# Nanobody designs against a phage gp6-like head-tail connector protein

Target, phage gp6-like head-tail connector protein from Hyphomicrobiales: MALSLDDLKAHANITGDADDAVLARLLAAATKHVERVLGFPLDDTDELPEGAPADLEQAVYLLAAHWFENRETALVGLTTQPLPFGVADILAEHRRYTFG

Starting nanobody, numbered sequentially along its chain: QVQLQESGGGLVQAGGSLRLSCAASGSISDDDALTWYRQAPGKQREWVATMDSSDRAYYASSVEGRFTLSRDNAKNTVYLQMNSLKPEDTAVYYCNLGDLIIEYWGQGTQVTVSS

The two are predicted to dock like this:
């Protein structure tokens, strides 16, 4: 899986290192959120035998960037916010039922 | 409530290695990420590295390639392996655990790299 802080920064057009701490935590949180919606980890070889596809990686970056851009408006409960439309569409195409 | 205890700091010559430990006790969720920060005297706190609950790790550019995070889940401990140490790595290193809302801090461990 090729998610990286540098790629997030490139996606969000961020230069410099001043926000790296918050960006790393947002990247981690967005990854876990996407996995929670999907019902499986992005490195699950049974669900994703060819690895995480580019649109799922893009969904993580879109979500993290969205939270970064909105952090100053007191988005304290990020897990209670609705998904951006582009992210929701991507995740709906990859979602699995996870009951046995 | 979570309690964090750092250990493994000390004095080392440039080019040497140290391994820091952050042992966590209490209730930890899948949303929590473990982060190392460092602060040198008279400077702002600097992000070093972050590991999520699935062992994905991200590193500051100043340490990437030299520092490595790992986890021992049986001991509920995250390690920061610091190789090829430089005098500019001298700082108090702090362990942080939390999500975007609630976070916990350790008391710090001193790392001193002599030239």
């Amino acid at each position: 899986m090729a998610l990286s802080l540098d790629d997030l920064k490139a996606h969000a057009n961020i230069t410099g290192d001043a926000d790296d701490a918050v960006l790393a935590r947002l990247l981690a949180a967005a990854t876990k959120h996407v996995e929670r919606v999907l019902g499986f980890p992005l490195d699950d070889t049974d669900e994703l035998p060819e690895g995480a596809p580019a649109d799922l990686e893009q969904a993580v970056y879109l979500l993290a960037a969205h939270w970064f851009e909105n952090r100053e408006t007191a988005l304290v409960g990020l897990t209670t916010q609705p998904l951006p439309f582009g992210v929701a569409d991507i995740l709906a195409e990859h979602r699995r039922y996870t009951f046995g | 409530q979570v309690q964090l205890q750092e250990s493994g700091g000390g004095l080392v010559q440039a080019g040497g290695s140290l391994r820091l430990s952050c042992a966590a006790s209490g209730s930890i969720s899948d949303d929590d990420a473990l982060t190392w920060y460092r602060q040198a005297p008279g400077k702002q706190r600097e992000w070093v590295a972050t590991m999520d609950s699935s062992d994905r790790a991200y590193y500051a550019s100043s340490v990437e390639g030299r520092f490595t995070l790992s986890r021992d889940n049986a001991k509920n401990t995250v390690y920061l392996q610091m190789n090829s140490l430089k005098p500019e790595d001298t700082a108090v290193y702090y362990c942080n655990l939390g999500d975007l809302i609630i976070e916990y801090w350790g008391q710090g461990t001193q790392v001193t790299v002599s030239s």

All structures and effects here come from comparing computed models, and none is measured.

## Design 1: D31M + G98W

D31M + G98W strengthens predicted binding. In CDR3, Gly98 only grazes target Arg25, whereas tryptophan rests against Arg25, Ala29 and Leu78, plausibly covering exposed nonpolar surface. In CDR1, Met31 gives up aspartate's salt bridge to target Arg36 and finds no steady partner. Target Lys32 trades hydrogen bonds from binder Ser53 and Ser54 for a salt bridge with binder Asp32. This design becomes the reference.

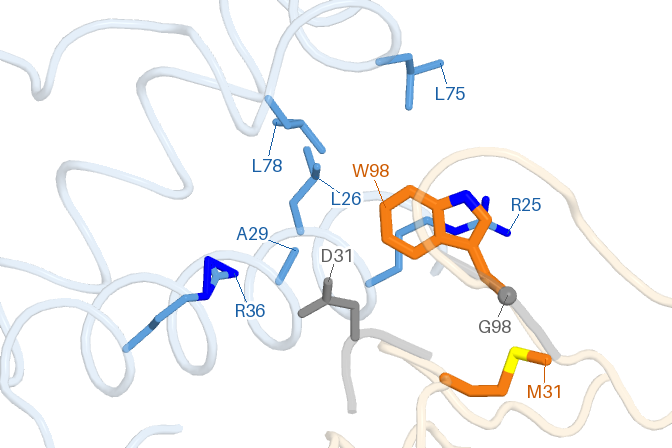
G98W and D31M near target Arg25, Ala29, Arg36 and Leu78, with old side chains gray, new ones orange and target residues blue. The close-ups each come from a single predicted structure, whose polar contacts are dashed; a bond that most other predictions lack is treated as absent in the text.

## Design 2: T50W + R56T

Predicted binding of T50W + R56T falls far below the reference, and no reliable pose emerges. In the reference CDR2, Thr50 sits against target Ala24 and Arg56 pairs with target Glu35. Tryptophan may be too large for the first site, and threonine cannot supply the charge for the second.

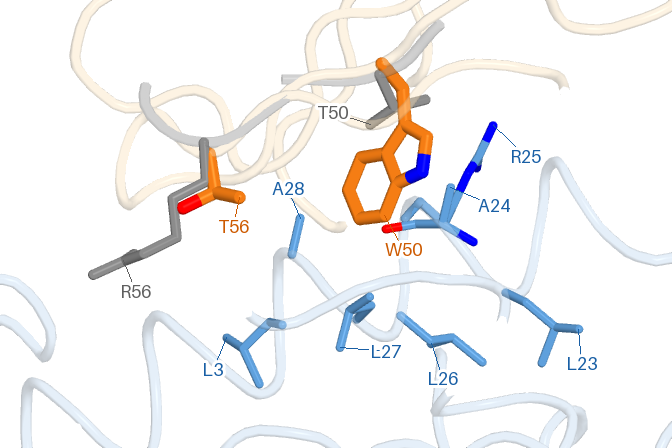
R56T and T50W laid onto the earlier pose, near target Ala24, Leu27 and Ala28.

## Design 3: A33V + E103D

With A33V + E103D, the modelled complex is tighter. Val33 in CDR1 keeps alanine's contact with target Arg25 and adds Ala28, suggesting a closer fit to the helix. The shorter Asp103 in CDR3 retains the Arg25 salt bridge but no longer lies along that side chain. Binder Met31 now meets target Lys32 and Arg36, while binder Asp32 loses its bridge. Both changes join the reference.

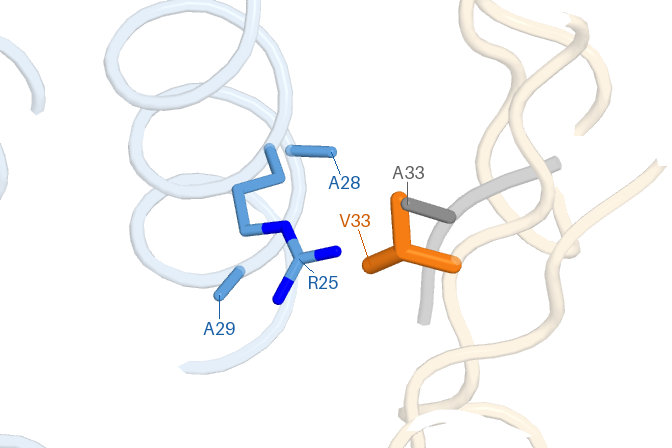
A33V beside target Arg25, Ala28 and Ala29.

## Design 4: D30W + D103Y

Given D30W + D103Y, expected binding drops sharply, with no dependable pose. Both changes replace a salt-bridging aspartate with a neutral aromatic ring: binder Asp30 pairs with target Arg36 in the reference, and Asp103 with Arg25. These basic residues probably prefer acidic partners.

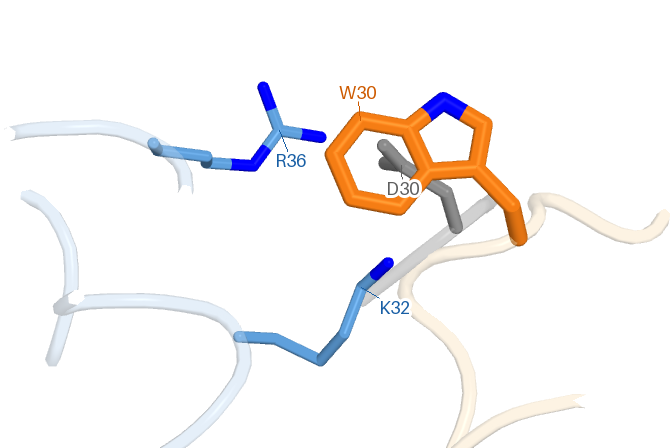
D30W laid onto the earlier pose, near target Lys32 and Arg36.

## Design 5: W98G + D103E

W98G + D103E greatly destabilizes the predicted complex. Glycine surrenders the tryptophan's packing against target Arg25, Leu75 and Leu78, leaving only a glancing touch on Arg25. Glu103 still bridges to Arg25, so the lost ring is the more visible explanation, though the longer acid may contribute.

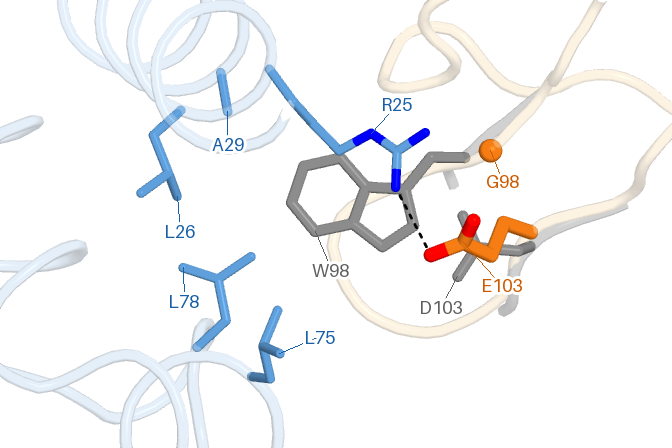
W98G and D103E near target Arg25, Leu75 and Leu78.

## Design 6: S29M + L100M

S29M + L100M leaves predicted binding about unchanged. CDR1 position 29 has no lasting target contact with either side chain. In CDR3, Met100 settles against target Ala29, Trp67, Leu78 and Thr79, where leucine makes only light contact, and binder Asp30 gains a bridge to target Lys32. The added contacts bring no clear benefit, and the reference stays.

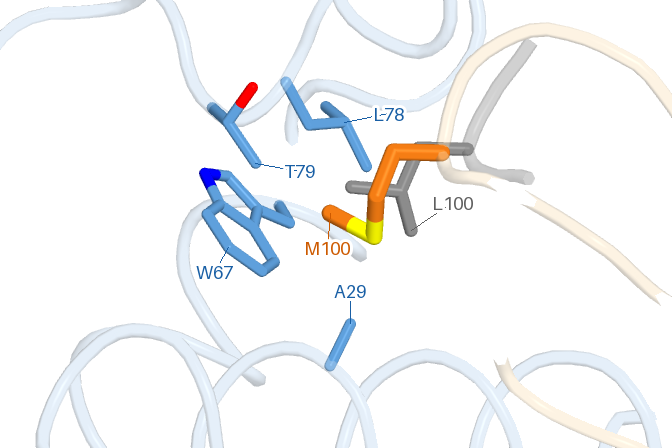
L100M among target Ala29, Trp67, Leu78 and Thr79.

## Design 7: S29N + R56W

Computed binding of S29N + R56W trails the reference. Asn29, like serine, makes no steady contact. Binder Arg56 lies on target Thr31 and bridges to Glu35 and Asp43, whereas tryptophan contacts Ala2 instead. Losing those charge pairs seems to outweigh removing a positive charge from beside target Lys32. Binder Ser54 also loses its hydrogen bond to that lysine.

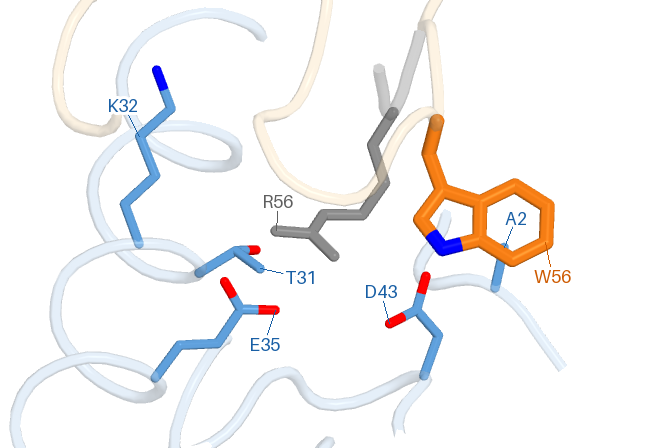
R56W with target Ala2, Thr31, Lys32, Glu35 and Asp43.

## Design 8: S29A + Y58H

With S29A + Y58H, the modelled complex is much weaker. Position 29 again has no steady partner. His58 in CDR2 still contacts target Leu27, but its smaller, more polar ring may cover the leucine less well than tyrosine. Neighbouring contacts also go, including binder Ser54 with target Lys32 and binder Arg56 with target Thr31.

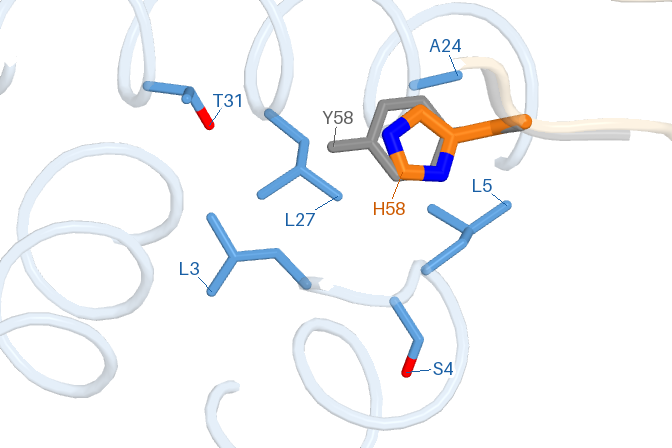
Y58H near target Leu5, Ala24, Leu27 and Thr31.

## Design 9: M31D + W98G

Given M31D + W98G, predicted binding drops. Asp31 recovers its salt bridge to target Arg36 but forfeits methionine's packing on Lys32, His33 and Arg36. Gly98 again abandons target Leu75 and Leu78, and binder Leu100 picks up Arg25, Leu26 and Ala29 without making up the loss. Reversing design 1 supports the value of that pair, but does not separate its members.

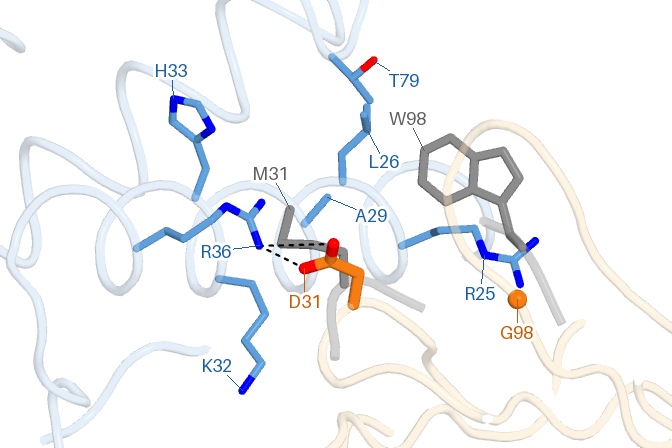
M31D and W98G near target Arg25, Lys32, His33 and Arg36.

## Design 10: V33E + R56L

V33E + R56L strongly destabilizes the modelled complex, leaving no trustworthy pose. Glutamate puts a charge where binder Val33 fits against target Ala28 and Arg25, while leucine removes the charge that pairs with target Glu35 and Asp43. Either mismatch could be responsible.

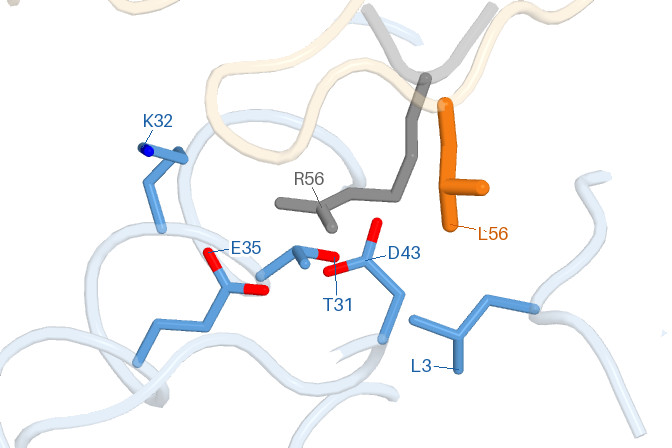
R56L laid onto the earlier pose, near target Thr31, Lys32, Glu35 and Asp43.

## Design 11: S29N + S53Q

S29N + S53Q strengthens predicted binding. Asn29 has no steady target contact, and Gln53 in CDR2 only brushes target Lys32, as serine does. Binder Arg56 even loses its bridge to target Asp43, so the contacts do not explain the gain. Both changes are carried into the reference.

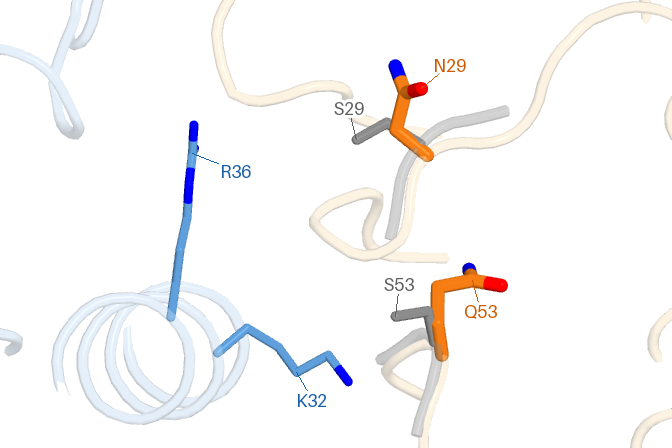
S53Q and S29N near target Lys32 and Arg36.

## Design 12: Y58H + D103E

Expected binding of Y58H + D103E lies far below the reference, without a credible pose. The changes shrink the ring on target Leu27 and lengthen the acid paired with target Arg25. Each also appears in an earlier large loss, but neither is tested alone.

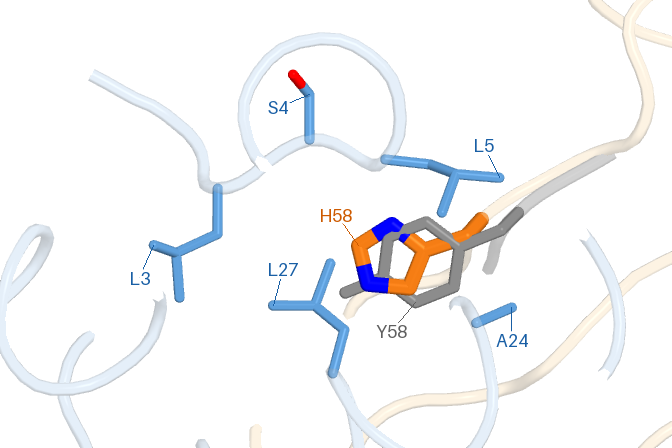
Y58H near target Leu5, Ala24 and Leu27.

## Design 13: S54G + L100V

With S54G + L100V, the predicted complex is weaker. Glycine lacks the hydroxyl through which binder Ser54 can hydrogen-bond to target Lys32, and that bond disappears. Val100 keeps leucine's contact with target Leu78. The missing bond is the clearer explanation, although the shorter valine may also matter.

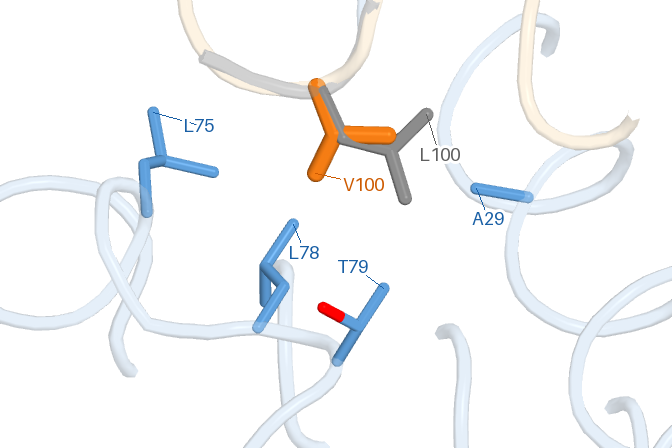
L100V near target Ala29, Leu75, Leu78 and Thr79.

## Design 14: T50E + S54D

Given T50E + S54D, computed binding drops steeply and no reliable pose remains. Glu50 would bring a charge against target Ala24, which offers nothing to balance it. Asp54 could in principle pair with target Lys32, serine's hydrogen-bond partner, but its own effect cannot be read from this result.

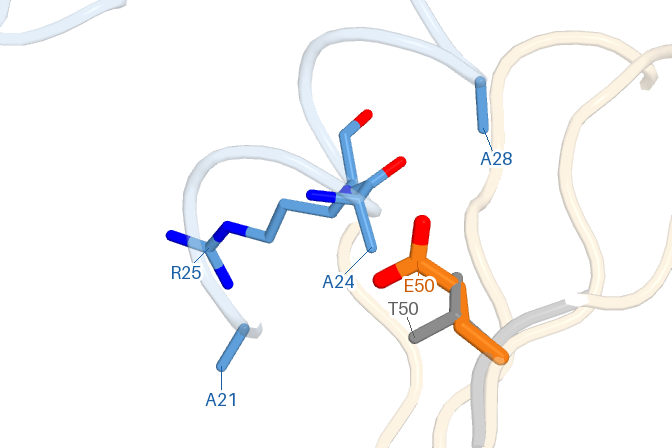
T50E laid onto the earlier pose, near target Ala21, Ala24, Arg25 and Ala28.

## Design 15: Y58N + L100F

Y58N + L100F markedly destabilizes the predicted complex. Asn58 exchanges tyrosine's packing on target Leu27 for a hydrogen bond to the backbone of target Leu5. Phe100 keeps target Leu78 and adds Ala29 and Thr79. Since similar added contacts in design 6 bring no gain, they may do little to offset uncovering Leu27.

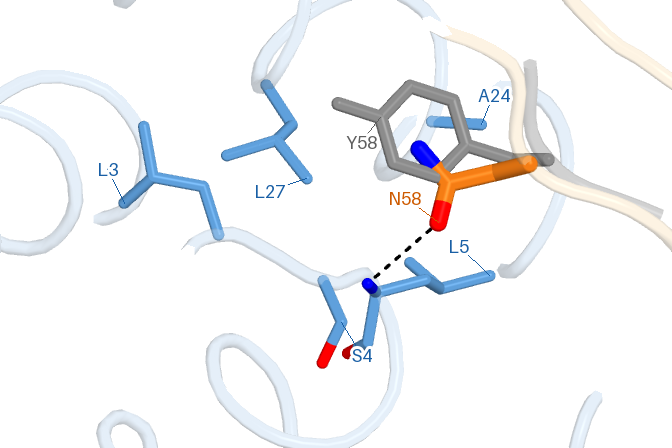
Y58N near target Leu5, Ala24 and Leu27.

## Design 16: D52E + W98R

D52E + W98R greatly weakens predicted binding, and the pose becomes uncertain. Arginine replaces the ring lying on target Arg25 and Leu78 with a positive charge that Arg25 would likely repel. Glu52 lengthens a CDR2 side chain that only skims target Ala28 and Lys32 in the reference.

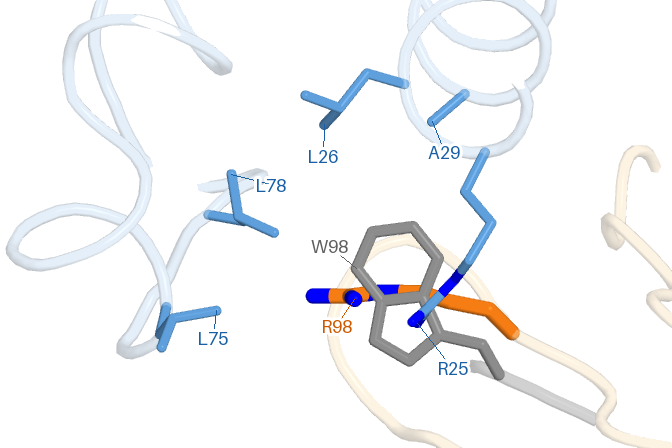
W98R near target Arg25, Ala29, Leu75 and Leu78.

## Design 17: T50S + R56N

Modelled binding of T50S + R56N falls well short of the reference, with no dependable pose. Serine lacks threonine's methyl group for packing on target Ala24, and asparagine cannot form a salt bridge with target Glu35. Every replacement of binder Thr50 or Arg56 so far accompanies a loss, always alongside another change.

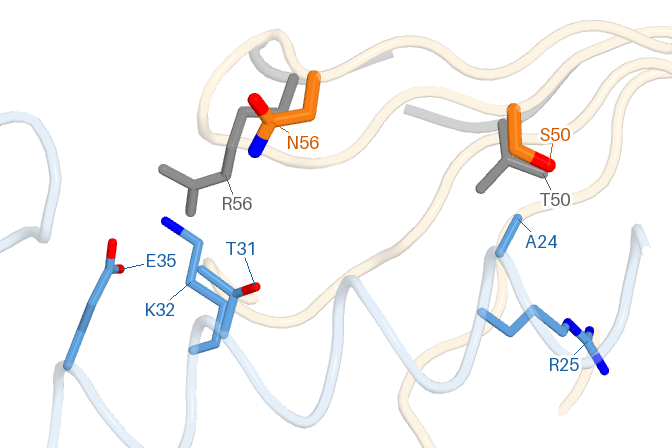
R56N and T50S near target Ala24, Thr31, Lys32 and Glu35.

## Design 18: D52E + Y58F

With D52E + Y58F, the predicted complex is much weaker. Glu52 presses on target Ala28 and Thr31, while Phe58 keeps Leu27 and adds Ala28. Binder Ser54 loses its bond to target Lys32, and binder Arg56 leaves target Thr31. The longer acid may displace its CDR2 neighbours, or tyrosine's hydroxyl may matter in a way the contacts do not show.

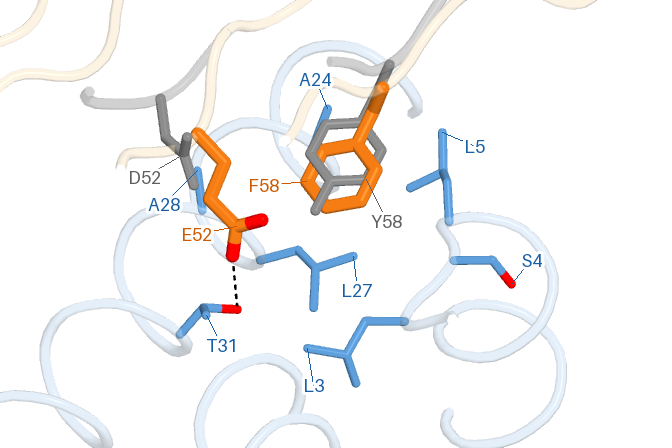
Y58F and D52E near target Leu27, Ala28 and Thr31.

## The final reference

Design 11 is the best overall, carrying S29N + D31M + A33V + S53Q + G98W + E103D. Its predicted binding is far stronger than the starting nanobody's, with moderate confidence in the modelled interface.

Final sequence: QVQLQESGGGLVQAGGSLRLSCAASGSINDMDVLTWYRQAPGKQREWVATMDQSDRAYYASSVEGRFTLSRDNAKNTVYLQMNSLKPEDTAVYYCNLWDLIIDYWGQGTQVTVSS

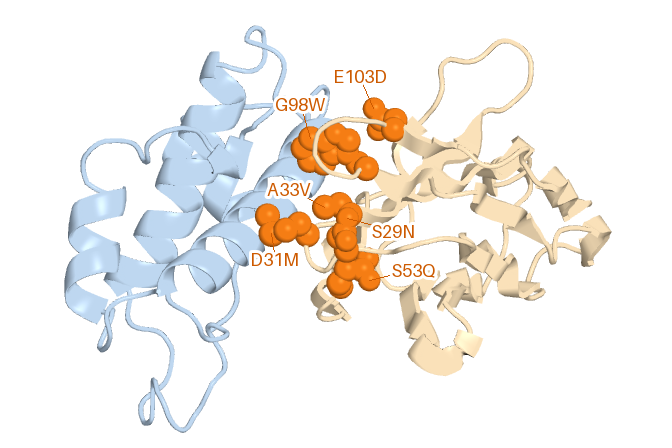
The final complex, with the target pale blue, the binder pale orange and side chains that differ from the start as orange spheres.

## What the predictions favor for this target

The predictions favor nonpolar cover along the target's helical face. Binder Trp98 lies on target Arg25 and Leu78, Val33 on Arg25 and Ala28, Met31 on Lys32 and His33, Thr50 on Ala24, and Tyr58 on Leu27. Leu100 adds contact with Leu78, and methionine appears tolerated there. Binder Ile101 on target Val76, and framework Tyr37 and Trp47 around target Ala21, also contribute contacts but are never varied.

Around this core, the models favor matched polar partners: binder Asp103 for target Arg25, Asp30 and Ser54 for Lys32, and Arg56 for Glu35. Asn29 and Gln53 are favored together, for no evident reason.

The predictions argue against removing the ring at binder position 98, placing an acid at 33 or 50, neutralizing 30, 56 or 103, lengthening Asp52, or replacing Thr50 or Tyr58, even conservatively. Because every change is tested in a pair, these preferences for single positions remain inferences.